A glutamate on a helix of a Bacillales nucleotide kinase stands out in this site, offering both a charged tip for hydrogen bonds and a carbon stem for packing. The binder is an antibody Fv, numbered sequentially along each chain. Every structure here is modeled, and every verdict on binding is a prediction drawn from those models rather than a measurement.

Target: MKKLIMMNGTMGVGKSTVSEQLTKQLKPSIYLDGDWCWKMNPWVFSEENKRMVLGNITYLLNAYLANSCFDYIIFCWVMHQEQIIEEILNRLHGDYELHKMTLMCREEVLRAHILHDVKKESVRSIQ

Starting design: VH: EVQLVESGGGLVQPGGSLRLSCAASGFTLSNSFTTWVRQAPGKGLEWVSVITLVGSTYYADSVKGRFTISRHNSKNTLFLQMNSLRAEDTAVYYCARAPGRRERFVWGQGTTVTVSS VL: DIQMTQSPSSLSASVGDRVTITCRASQSIGNDLNWYQQKPGKAPKLLIFAADRLYTGAPSRFSGSGSGTDFTLTISSLQPEDFATYYCQQTFSFSSRTFGQGTKLEIK

Backbone model:
């Protein structure tokens, strides 16, 4: 049974780093970052482009689900609303087990970031 | 080998309740969108309810607040709890697997619900 | 809800005829449309999914076309076993799976 691992989270919470580590540890696997489908110049956030990007993501995920080489499909993207996840899943087909993960910045991690930024000036001055 | 089997239909009075079951075999029910669809005598197909892969539930306006879809993954069984039944709920009820496998669409054979005084 | 309107509501045809049935959606649904065949007393059978993809085991005389709002089911050469009722269904919405009202295909 193939496993689809959907890694959601806000920008800067380490979802890409975790996804890359999972890809290295889970074999055989394939990794898709949703931001790769937005590599355009200029960057235009339109309804037409949003539909195109969603279509491209679901096309790629379906291709990975159909390919016998992979047991793990890892998808990392910022999905602010639950309905984006439902939109993707509505268009996927094939046998797979869904593992949906949402990375949240824990209070301790956020506090460490704030302390690091304040200490960055002090630490650099001493060290 | 891939089957859906509905059960739990019968005769019930208006205002009554009934629980339909849909047992799946040959596939894992929770890996697909699964639905209830009904057909009144001499009428067309009417979508009733869906449960998504993440477990979200949605209902046709005609049944909202009265019907509840649920899925028991350990039993590989879909349920439809029907409360406050009305005469217009009289139909054959089918469970169906929405496309989650290209080659394995399934419909059950249906279970008949008759709401009559 | 997305309304699905089928045309015609009934149709008479002879064995060997080419038959077309249409389905119109109240808003664009891309290609997220299924076609089903149902015989009296039987559960529906899937014929076409994703507007134009033939389901495994469905006869090759069935074909689907269209995108957006207007869709067509075609039977290239009608066979005796094709007399049935046909339904379209949109799968565009994850929260609603509405059907057309059906087209009854009868022997002439």
């Amino acid at each position: 049974m193939k496993k689809l691992i959907m890694m959601n989270g806000t920008m800067g919470v380490g979802k890409s780093t975790v996804s890359e580590q999972l890809t290295k540890q889970l074999k055989p696997s394939i990794y898709l970052d949703g931001d790769w489908c937005w590599k355009m110049n200029p960057w235009v956030f339109s309804e037409e482009n949003k539909r195109m990007v969603l279509g491209n993501i679901t096309y790629l995920l379906n291709a990975y689900l159909a390919n016998s080489c992979f047991d793990y499909i890892i998808f990392c993207w910022v999905m602010h609303q639950e309905q984006i996840i439902e939109e993707i899943l509505n268009r996927l087909h094939g046998d797979y087990e869904l593992h949906k993960m949402t990375l949240m910045c824990r209070e301790e991690v956020l506090r460490a970031h704030i302390l690091h930024d304040v200490k960055k000036e002090s630490v650099r001055s001493i060290q | 080998e891939v089957q859906l089997v509905e059960s739990g239909g019968g005769l019930v009075q208006p205002g009554g309740s009934l629980r339909l079951s849909c047992a799946a075999s040959g596939f894992t029910l929770s890996n697909s969108f699964t639905t209830w669809v009904r057909q009144a005598p001499g009428k067309g197909l009417e979508w009733v309810s869906v449960i998504t892969l993440v477990g979200s539930t949605y209902y046709a306006d005609s049944v909202k607040g009265r019907f509840t879809i649920s899925r028991h993954n350990s039993k590989n069984t879909l349920f439809l709890q029907m409360n406050s039944l009305r005469a217009e709920d009289t139909a054959v009820y089918y469970c169906a697997r929405a496309p989650g496998r290209r080659e394995r669409f399934v419909w059950g054979q249906g279970t008949t619900v008759t709401v009559s005084s | 809800d997305i309304q699905m309107t089928q045309s015609p509501s009934s149709l008479s045809a002879s064995v060997g005829d080419r038959v077309t049935i249409t389905c119109r959606a109240s808003q664009s649904i891309g290609n997220d449309l299924n076609w089903y065949q149902q015989k009296p007393g039987k559960a529906p059978k899937l014929l076409i999914f994703a507007a134009d993809r033939l389901y495994t085991g469905a006869p090759s005389r069935f074909s689907g076309s269209g995108s957006g709002t207007d869709f067509t089911l075609t039977i290239s050469s009608l066979q005796p076993e094709d007399f049935a009722t046909y339904y379209c269904q949109q799968t565009f919405s994850f929260s609603s799976r509405t059907f057309g009202q059906g087209t009854k295909l009868e022997i002439k």

That glutamate, target Glu86, takes hydrogen bonds from heavy-chain Thr52 and Ser56. Target Asn90 meets both chains, and target Arg91 forms a salt bridge with light-chain Asp32. Each round applies swaps to the parent sequence, the best design so far.

Q: What comes of swapping heavy-chain leucine 53 to asparagine, proline 99 to arginine and arginine 101 to glycine?

A: Predicted affinity falls sharply. In the parent, heavy-chain Leu53 rests against target Tyr96, while the other two graze target residues 92 to 94. The variant cannot be placed reliably, so contacts offer no explanation.

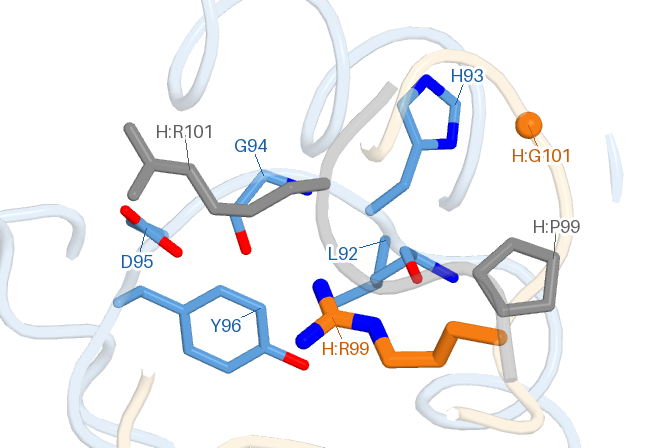
Heavy-chain arginine 101 to glycine and proline 99 to arginine, overlaid on the parent pose, with old side chains gray, new ones orange and target Leu92 through Tyr96 blue. Dashes in these pictures mark polar contacts in a single prediction; the discussion ignores those that don't recur across predictions.

Q: How about heavy-chain serine 32 to tyrosine and arginine 102 to serine, with light-chain threonine 91 to valine?

A: These are expected to help, and all three enter the parent sequence. Heavy-chain Tyr32 reaches target Asp95 with a hydrogen bond, where the shorter serine had no lasting contact, and heavy-chain position 102 stops brushing target His93. Light-chain Val91 keeps the backbone bond to target Asn90, and light-chain Phe92 now leans on target Arg91. Tyrosine's reach plausibly contributes, though it is not tested alone.

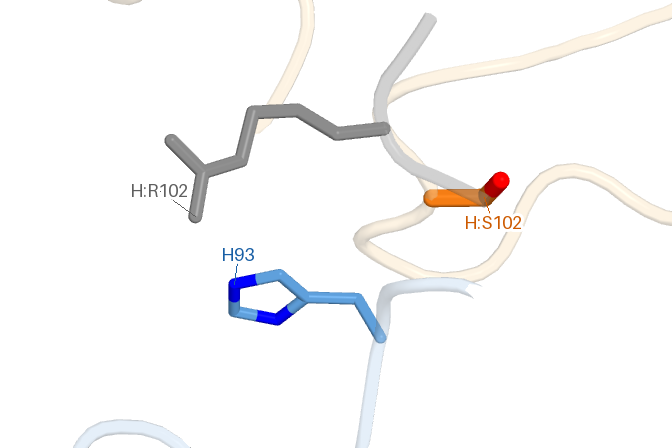
Heavy-chain arginine 102 to serine near target His93, with the old binder overlaid on the new pose.

Q: What about heavy-chain leucine 29 to isoleucine, phenylalanine 33 to tryptophan and proline 99 to arginine?

A: Computed binding goes far down. Of the original residues, only heavy-chain Phe33 steadily touches the target, at Leu89 and Asn90. No dependable pose emerges to reveal the cause.

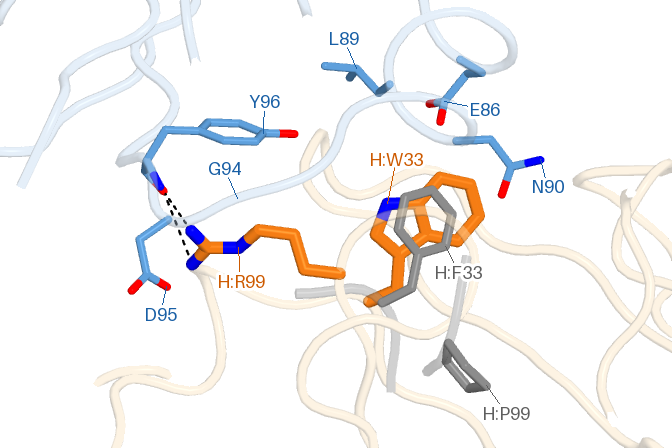
Heavy-chain phenylalanine 33 to tryptophan and proline 99 to arginine, with target Leu89, Asn90 and Tyr96.

Q: And heavy-chain proline 99 to arginine and arginine 101 to glycine, plus light-chain phenylalanine 94 to valine?

A: This round is predicted to diminish binding. Heavy-chain Arg99 gains hydrogen bonds to the target backbone at Gly94 and Tyr96, but heavy-chain Gly101 gives up packing against target His93. Light-chain Val94 keeps target Glu86 and Asn90 while losing Gln83 and Glu87. The lost packing may outweigh the new bonds.

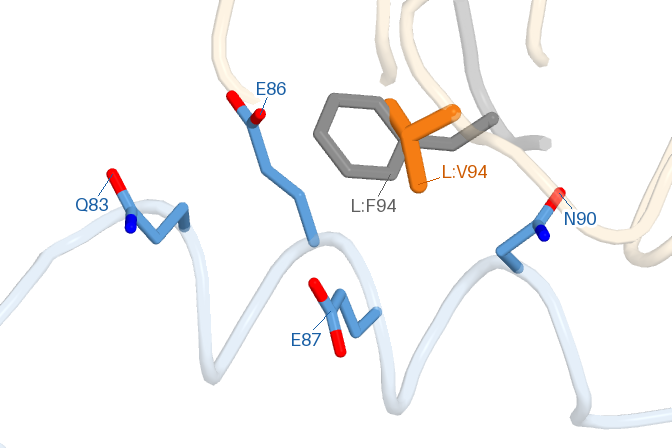
Light-chain phenylalanine 94 to valine beside target Gln83, Glu86, Glu87 and Asn90.

Q: What follows from heavy-chain asparagine 31 to histidine, threonine 52 to tyrosine and valine 54 to aspartate?

A: They are expected to hurt badly, and the pose is uncertain. In the parent, heavy-chain Thr52 bonds to target Glu86 and heavy-chain Val54 lies against target Glu82 and Glu86. Tyrosine may crowd this spot, and the glutamates may repel aspartate.

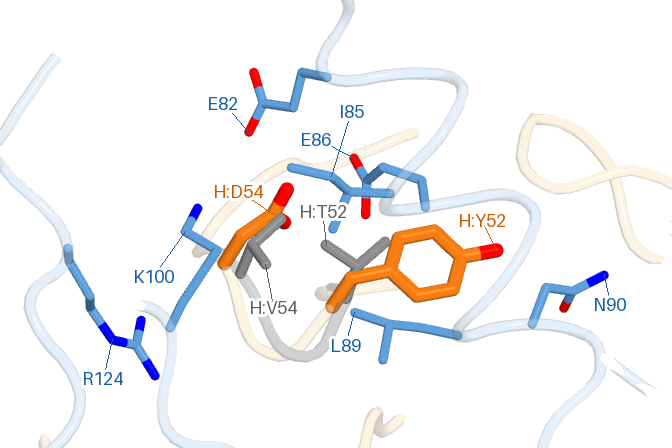
Heavy-chain valine 54 to aspartate and threonine 52 to tyrosine, overlaid on the parent pose near target Glu82 and Glu86.

Q: How do heavy-chain asparagine 31 to valine, tyrosine 32 to lysine and valine 54 to tryptophan fare?

A: Predicted affinity falls steeply, even though heavy-chain Trp54 bonds to target Glu82 and spreads over target Ile85, Leu89 and Leu98. Heavy-chain Lys32 trades the bond with target Asp95 for one to the Gly94 backbone. Heavy-chain Glu103 also bonds there, close to the like charge of target Asp95. The changes around that aspartate may cost more than the extra packing earns.

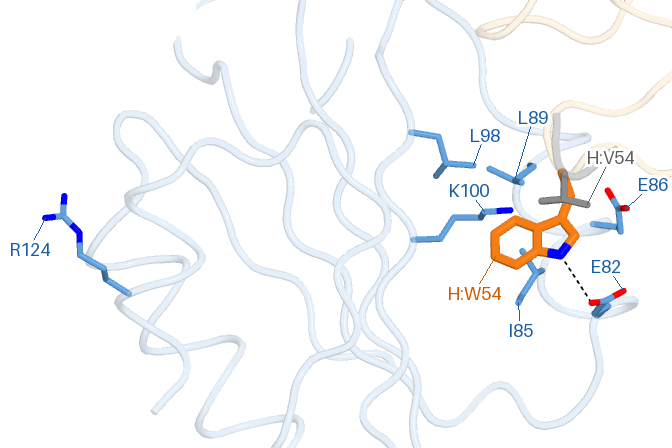
Heavy-chain valine 54 to tryptophan among target Glu82, Ile85, Glu86, Leu89 and Leu98.

Q: What of heavy-chain threonine 52 to serine, leucine 53 to phenylalanine and serine 56 to threonine?

A: Computed binding drops a long way, with no trustworthy pose. Both hydroxyls that served target Glu86 survive, so perhaps their geometry matters, or phenylalanine fits poorly where leucine met target Tyr96 and Leu98.

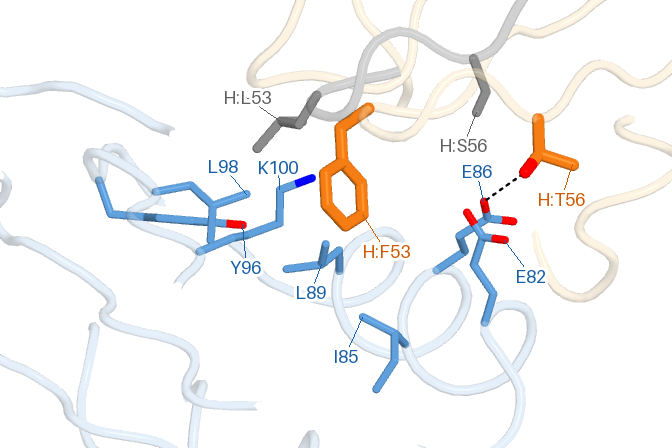
Heavy-chain leucine 53 to phenylalanine and serine 56 to threonine, with target Glu86, Tyr96 and Leu98.

Q: What happens with heavy-chain tyrosine 32 to tryptophan, tyrosine 58 to proline and arginine 101 to glutamine?

A: The set is predicted to diminish binding greatly. It replaces side chains that bond to target Asp95 and press on target His93, and proline could distort the binder's backbone. Without a reliable pose, these remain guesses.

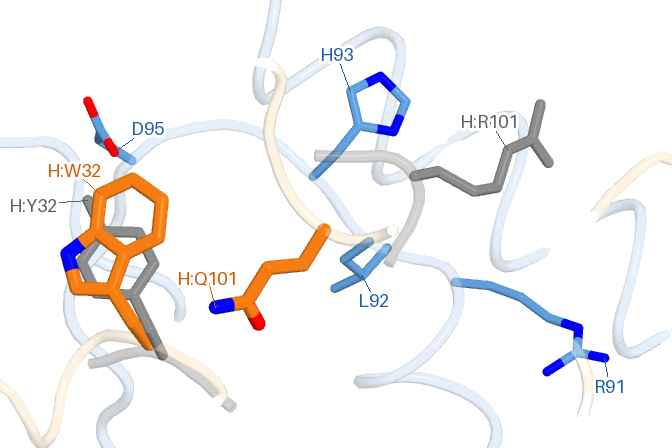
Heavy-chain arginine 101 to glutamine and tyrosine 32 to tryptophan, overlaid on the parent pose near target His93 and Asp95.

Q: And heavy-chain threonine 52 to aspartate and arginine 101 to lysine, with light-chain phenylalanine 92 to leucine?

A: Predicted affinity plunges, and the model settles on no clear placement. Aspartate would put a negative charge where threonine bonds to target Glu86, a plausible penalty. The light-chain ring that lay against target Arg91 also disappears.

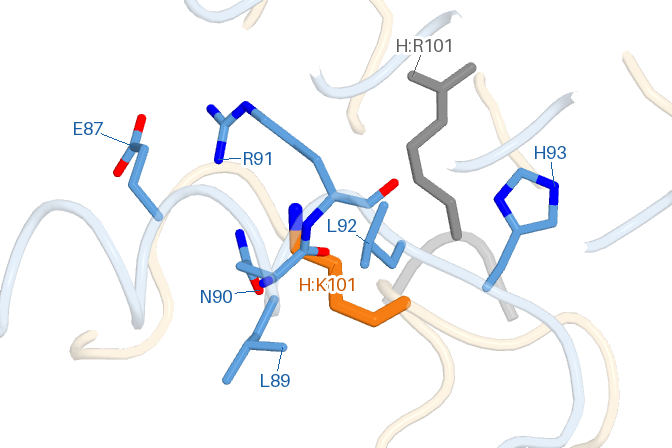
Heavy-chain arginine 101 to lysine, overlaid on the parent pose near target Arg91 and His93.

Q: What do heavy-chain phenylalanine 33 to tryptophan and valine 54 to threonine do alongside light-chain phenylalanine 94 to valine?

A: They are expected to hurt. Heavy-chain Trp33 still covers target Leu89 and Asn90, while heavy-chain Thr54 exchanges packing for hydrogen bonds with target Glu82 and Glu86. Light-chain Val94 again lets go of target Gln83 and Glu87. Hydrogen bonds to glutamates compete with water, so they may repay little.

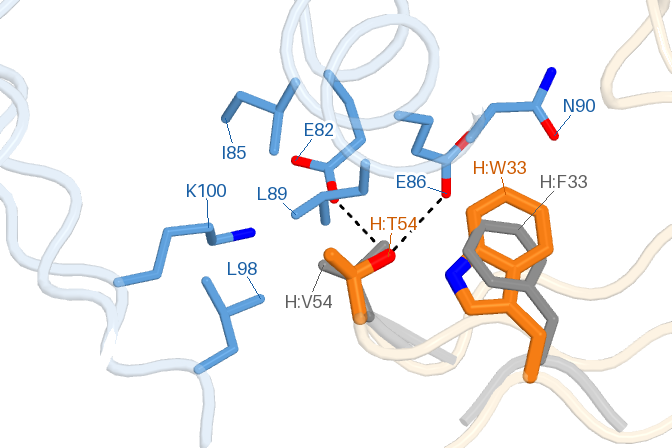
Heavy-chain valine 54 to threonine and phenylalanine 33 to tryptophan, with target Glu82, Glu86, Leu89 and Asn90.

Q: How about heavy-chain leucine 53 to phenylalanine and arginine 101 to glutamine, plus light-chain serine 93 to histidine?

A: Computed binding goes down sharply. The original heavy-chain residues sit against target Tyr96, Leu98 and His93, and the serine skims target Asn90. The variant's pose is too uncertain to explain the loss.

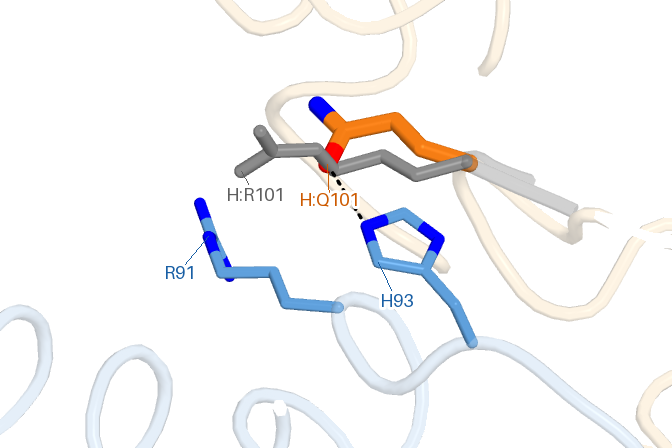
Heavy-chain arginine 101 to glutamine beside target Arg91 and His93.

Q: What comes of heavy-chain phenylalanine 33 to tryptophan and leucine 53 to asparagine, with light-chain phenylalanine 94 to valine?

A: Predicted affinity rises, and all three swaps join the parent sequence. Heavy-chain Trp33 adds target Glu86 to its packing, and heavy-chain Asn53 hydrogen bonds to target Tyr96 in place of leucine's nonpolar contact. Elsewhere, heavy-chain Asn31, Tyr58 and Arg101 engage target Glu97, Glu86 and the Ala66 backbone, respectively. Light-chain Val94 covers less of the helix, and light-chain Phe92 loses its bond to target Asn90 and its packing on Arg91.

The tryptophan and valine lose ground when combined with heavy-chain Leu53 and Thr54. That suggests the difference lies in gaining heavy-chain Asn53, keeping Val54, or both.

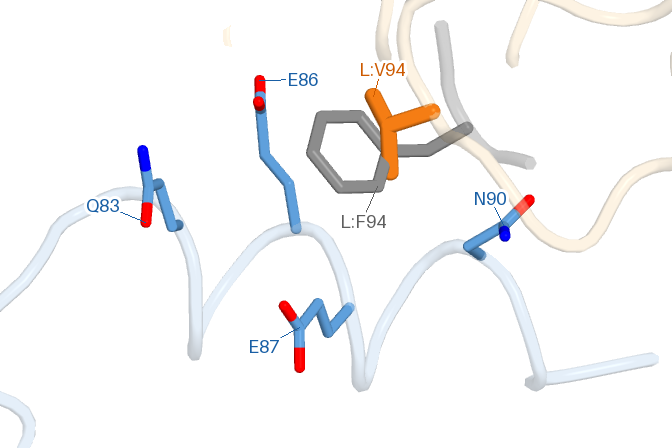
Light-chain phenylalanine 94 to valine facing target Gln83, Glu86, Glu87 and Asn90.

Q: What about heavy-chain valine 54 to threonine, proline 99 to arginine and glutamate 103 to aspartate?

A: This round is expected to hurt. Heavy-chain Thr54 bonds to target Glu82 and Glu86, heavy-chain Asp103 avoids target Asp95, and heavy-chain Arg99 only skims the target loop. However, target Glu86 loses packing from heavy-chain Trp33 and a hydrogen bond from heavy-chain Tyr58, which may account for the decline.

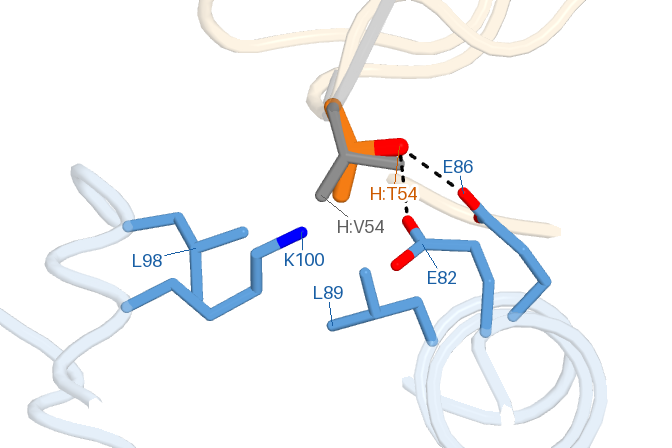
Heavy-chain valine 54 to threonine near target Glu82 and Glu86.

Q: And heavy-chain proline 99 to arginine, arginine 101 to glycine and glutamate 103 to aspartate?

A: Computed binding goes down. The new residues bond to the target backbone at Tyr96, Asn90 and Gly94, respectively, but the pose shifts. Heavy-chain positions 32, 53 and 101 lose their bonds to target Asp95, Tyr96 and Ala66, apparently a poor trade.

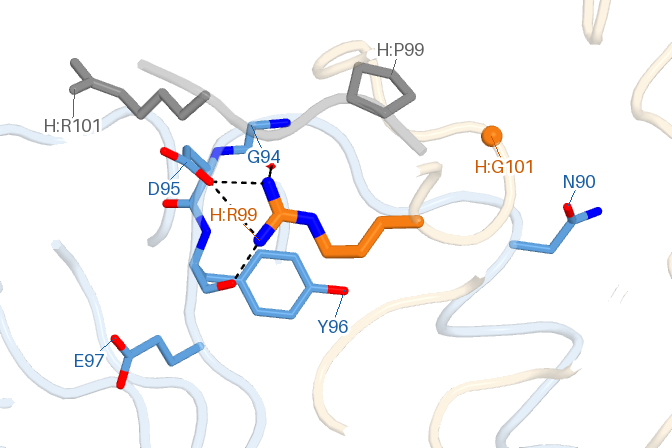
Heavy-chain arginine 101 to glycine and proline 99 to arginine near target Asn90, Gly94 and Tyr96, with the old binder overlaid on the new pose.

Q: How do heavy-chain valine 54 to threonine and proline 99 to arginine fare with light-chain tyrosine 55 to phenylalanine?

A: Predicted affinity falls. Heavy-chain Thr54 again bonds to both target glutamates, heavy-chain Arg99 makes only glancing contact, and light-chain position 55 has no steady partner either way. The loss of bonds from heavy-chain Tyr58 and Arg101 to target Glu86 and Ala66 may be responsible.

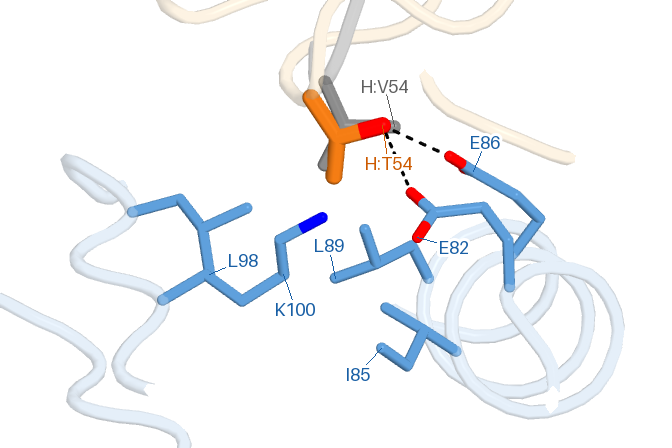
Heavy-chain valine 54 to threonine with target Glu82, Ile85 and Glu86.

The best design comes from round twelve and carries heavy-chain Tyr32, Trp33, Asn53 and Ser102 with light-chain Val91 and Val94. Together these swaps are predicted to boost binding greatly over the start, with moderate confidence in the modeled interface.

Final design: VH: EVQLVESGGGLVQPGGSLRLSCAASGFTLSNYWTTWVRQAPGKGLEWVSVITNVGSTYYADSVKGRFTISRHNSKNTLFLQMNSLRAEDTAVYYCARAPGRSERFVWGQGTTVTVSS VL: DIQMTQSPSSLSASVGDRVTITCRASQSIGNDLNWYQQKPGKAPKLLIFAADRLYTGAPSRFSGSGSGTDFTLTISSLQPEDFATYYCQQVFSVSSRTFGQGTKLEIK

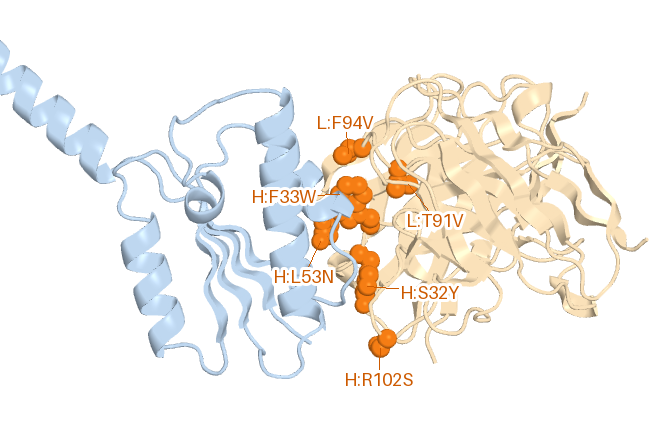
The final complex, with the target pale blue, the binder pale orange and side chains that differ from the start as orange spheres.

On the target helix, the predictions favor surrounding Glu86 with hydroxyls from heavy-chain Thr52, Ser56 and Tyr58, backed by nonpolar packing from heavy-chain Trp33 and Val54 and light-chain Val94. Target Asn90 takes hydrogen bonds from light-chain Arg97 and the light-chain Val91 backbone, and target Arg91 pairs with acidic light-chain Asp32. Around the target loop they favor polar partners: heavy-chain Tyr32 and Ser102 for target Asp95, heavy-chain Asn53 for target Tyr96, and the long heavy-chain Arg101 reaching target Ala66.

The heavy-chain choices they disfavor, each seen only alongside other swaps, are arginine at 99, phenylalanine at 53, and replacing Thr52, Val54 or Arg101, including with acids beside the target glutamates. Above all, they favor new contacts that leave the existing bonds to target Glu86 and Asp95 intact.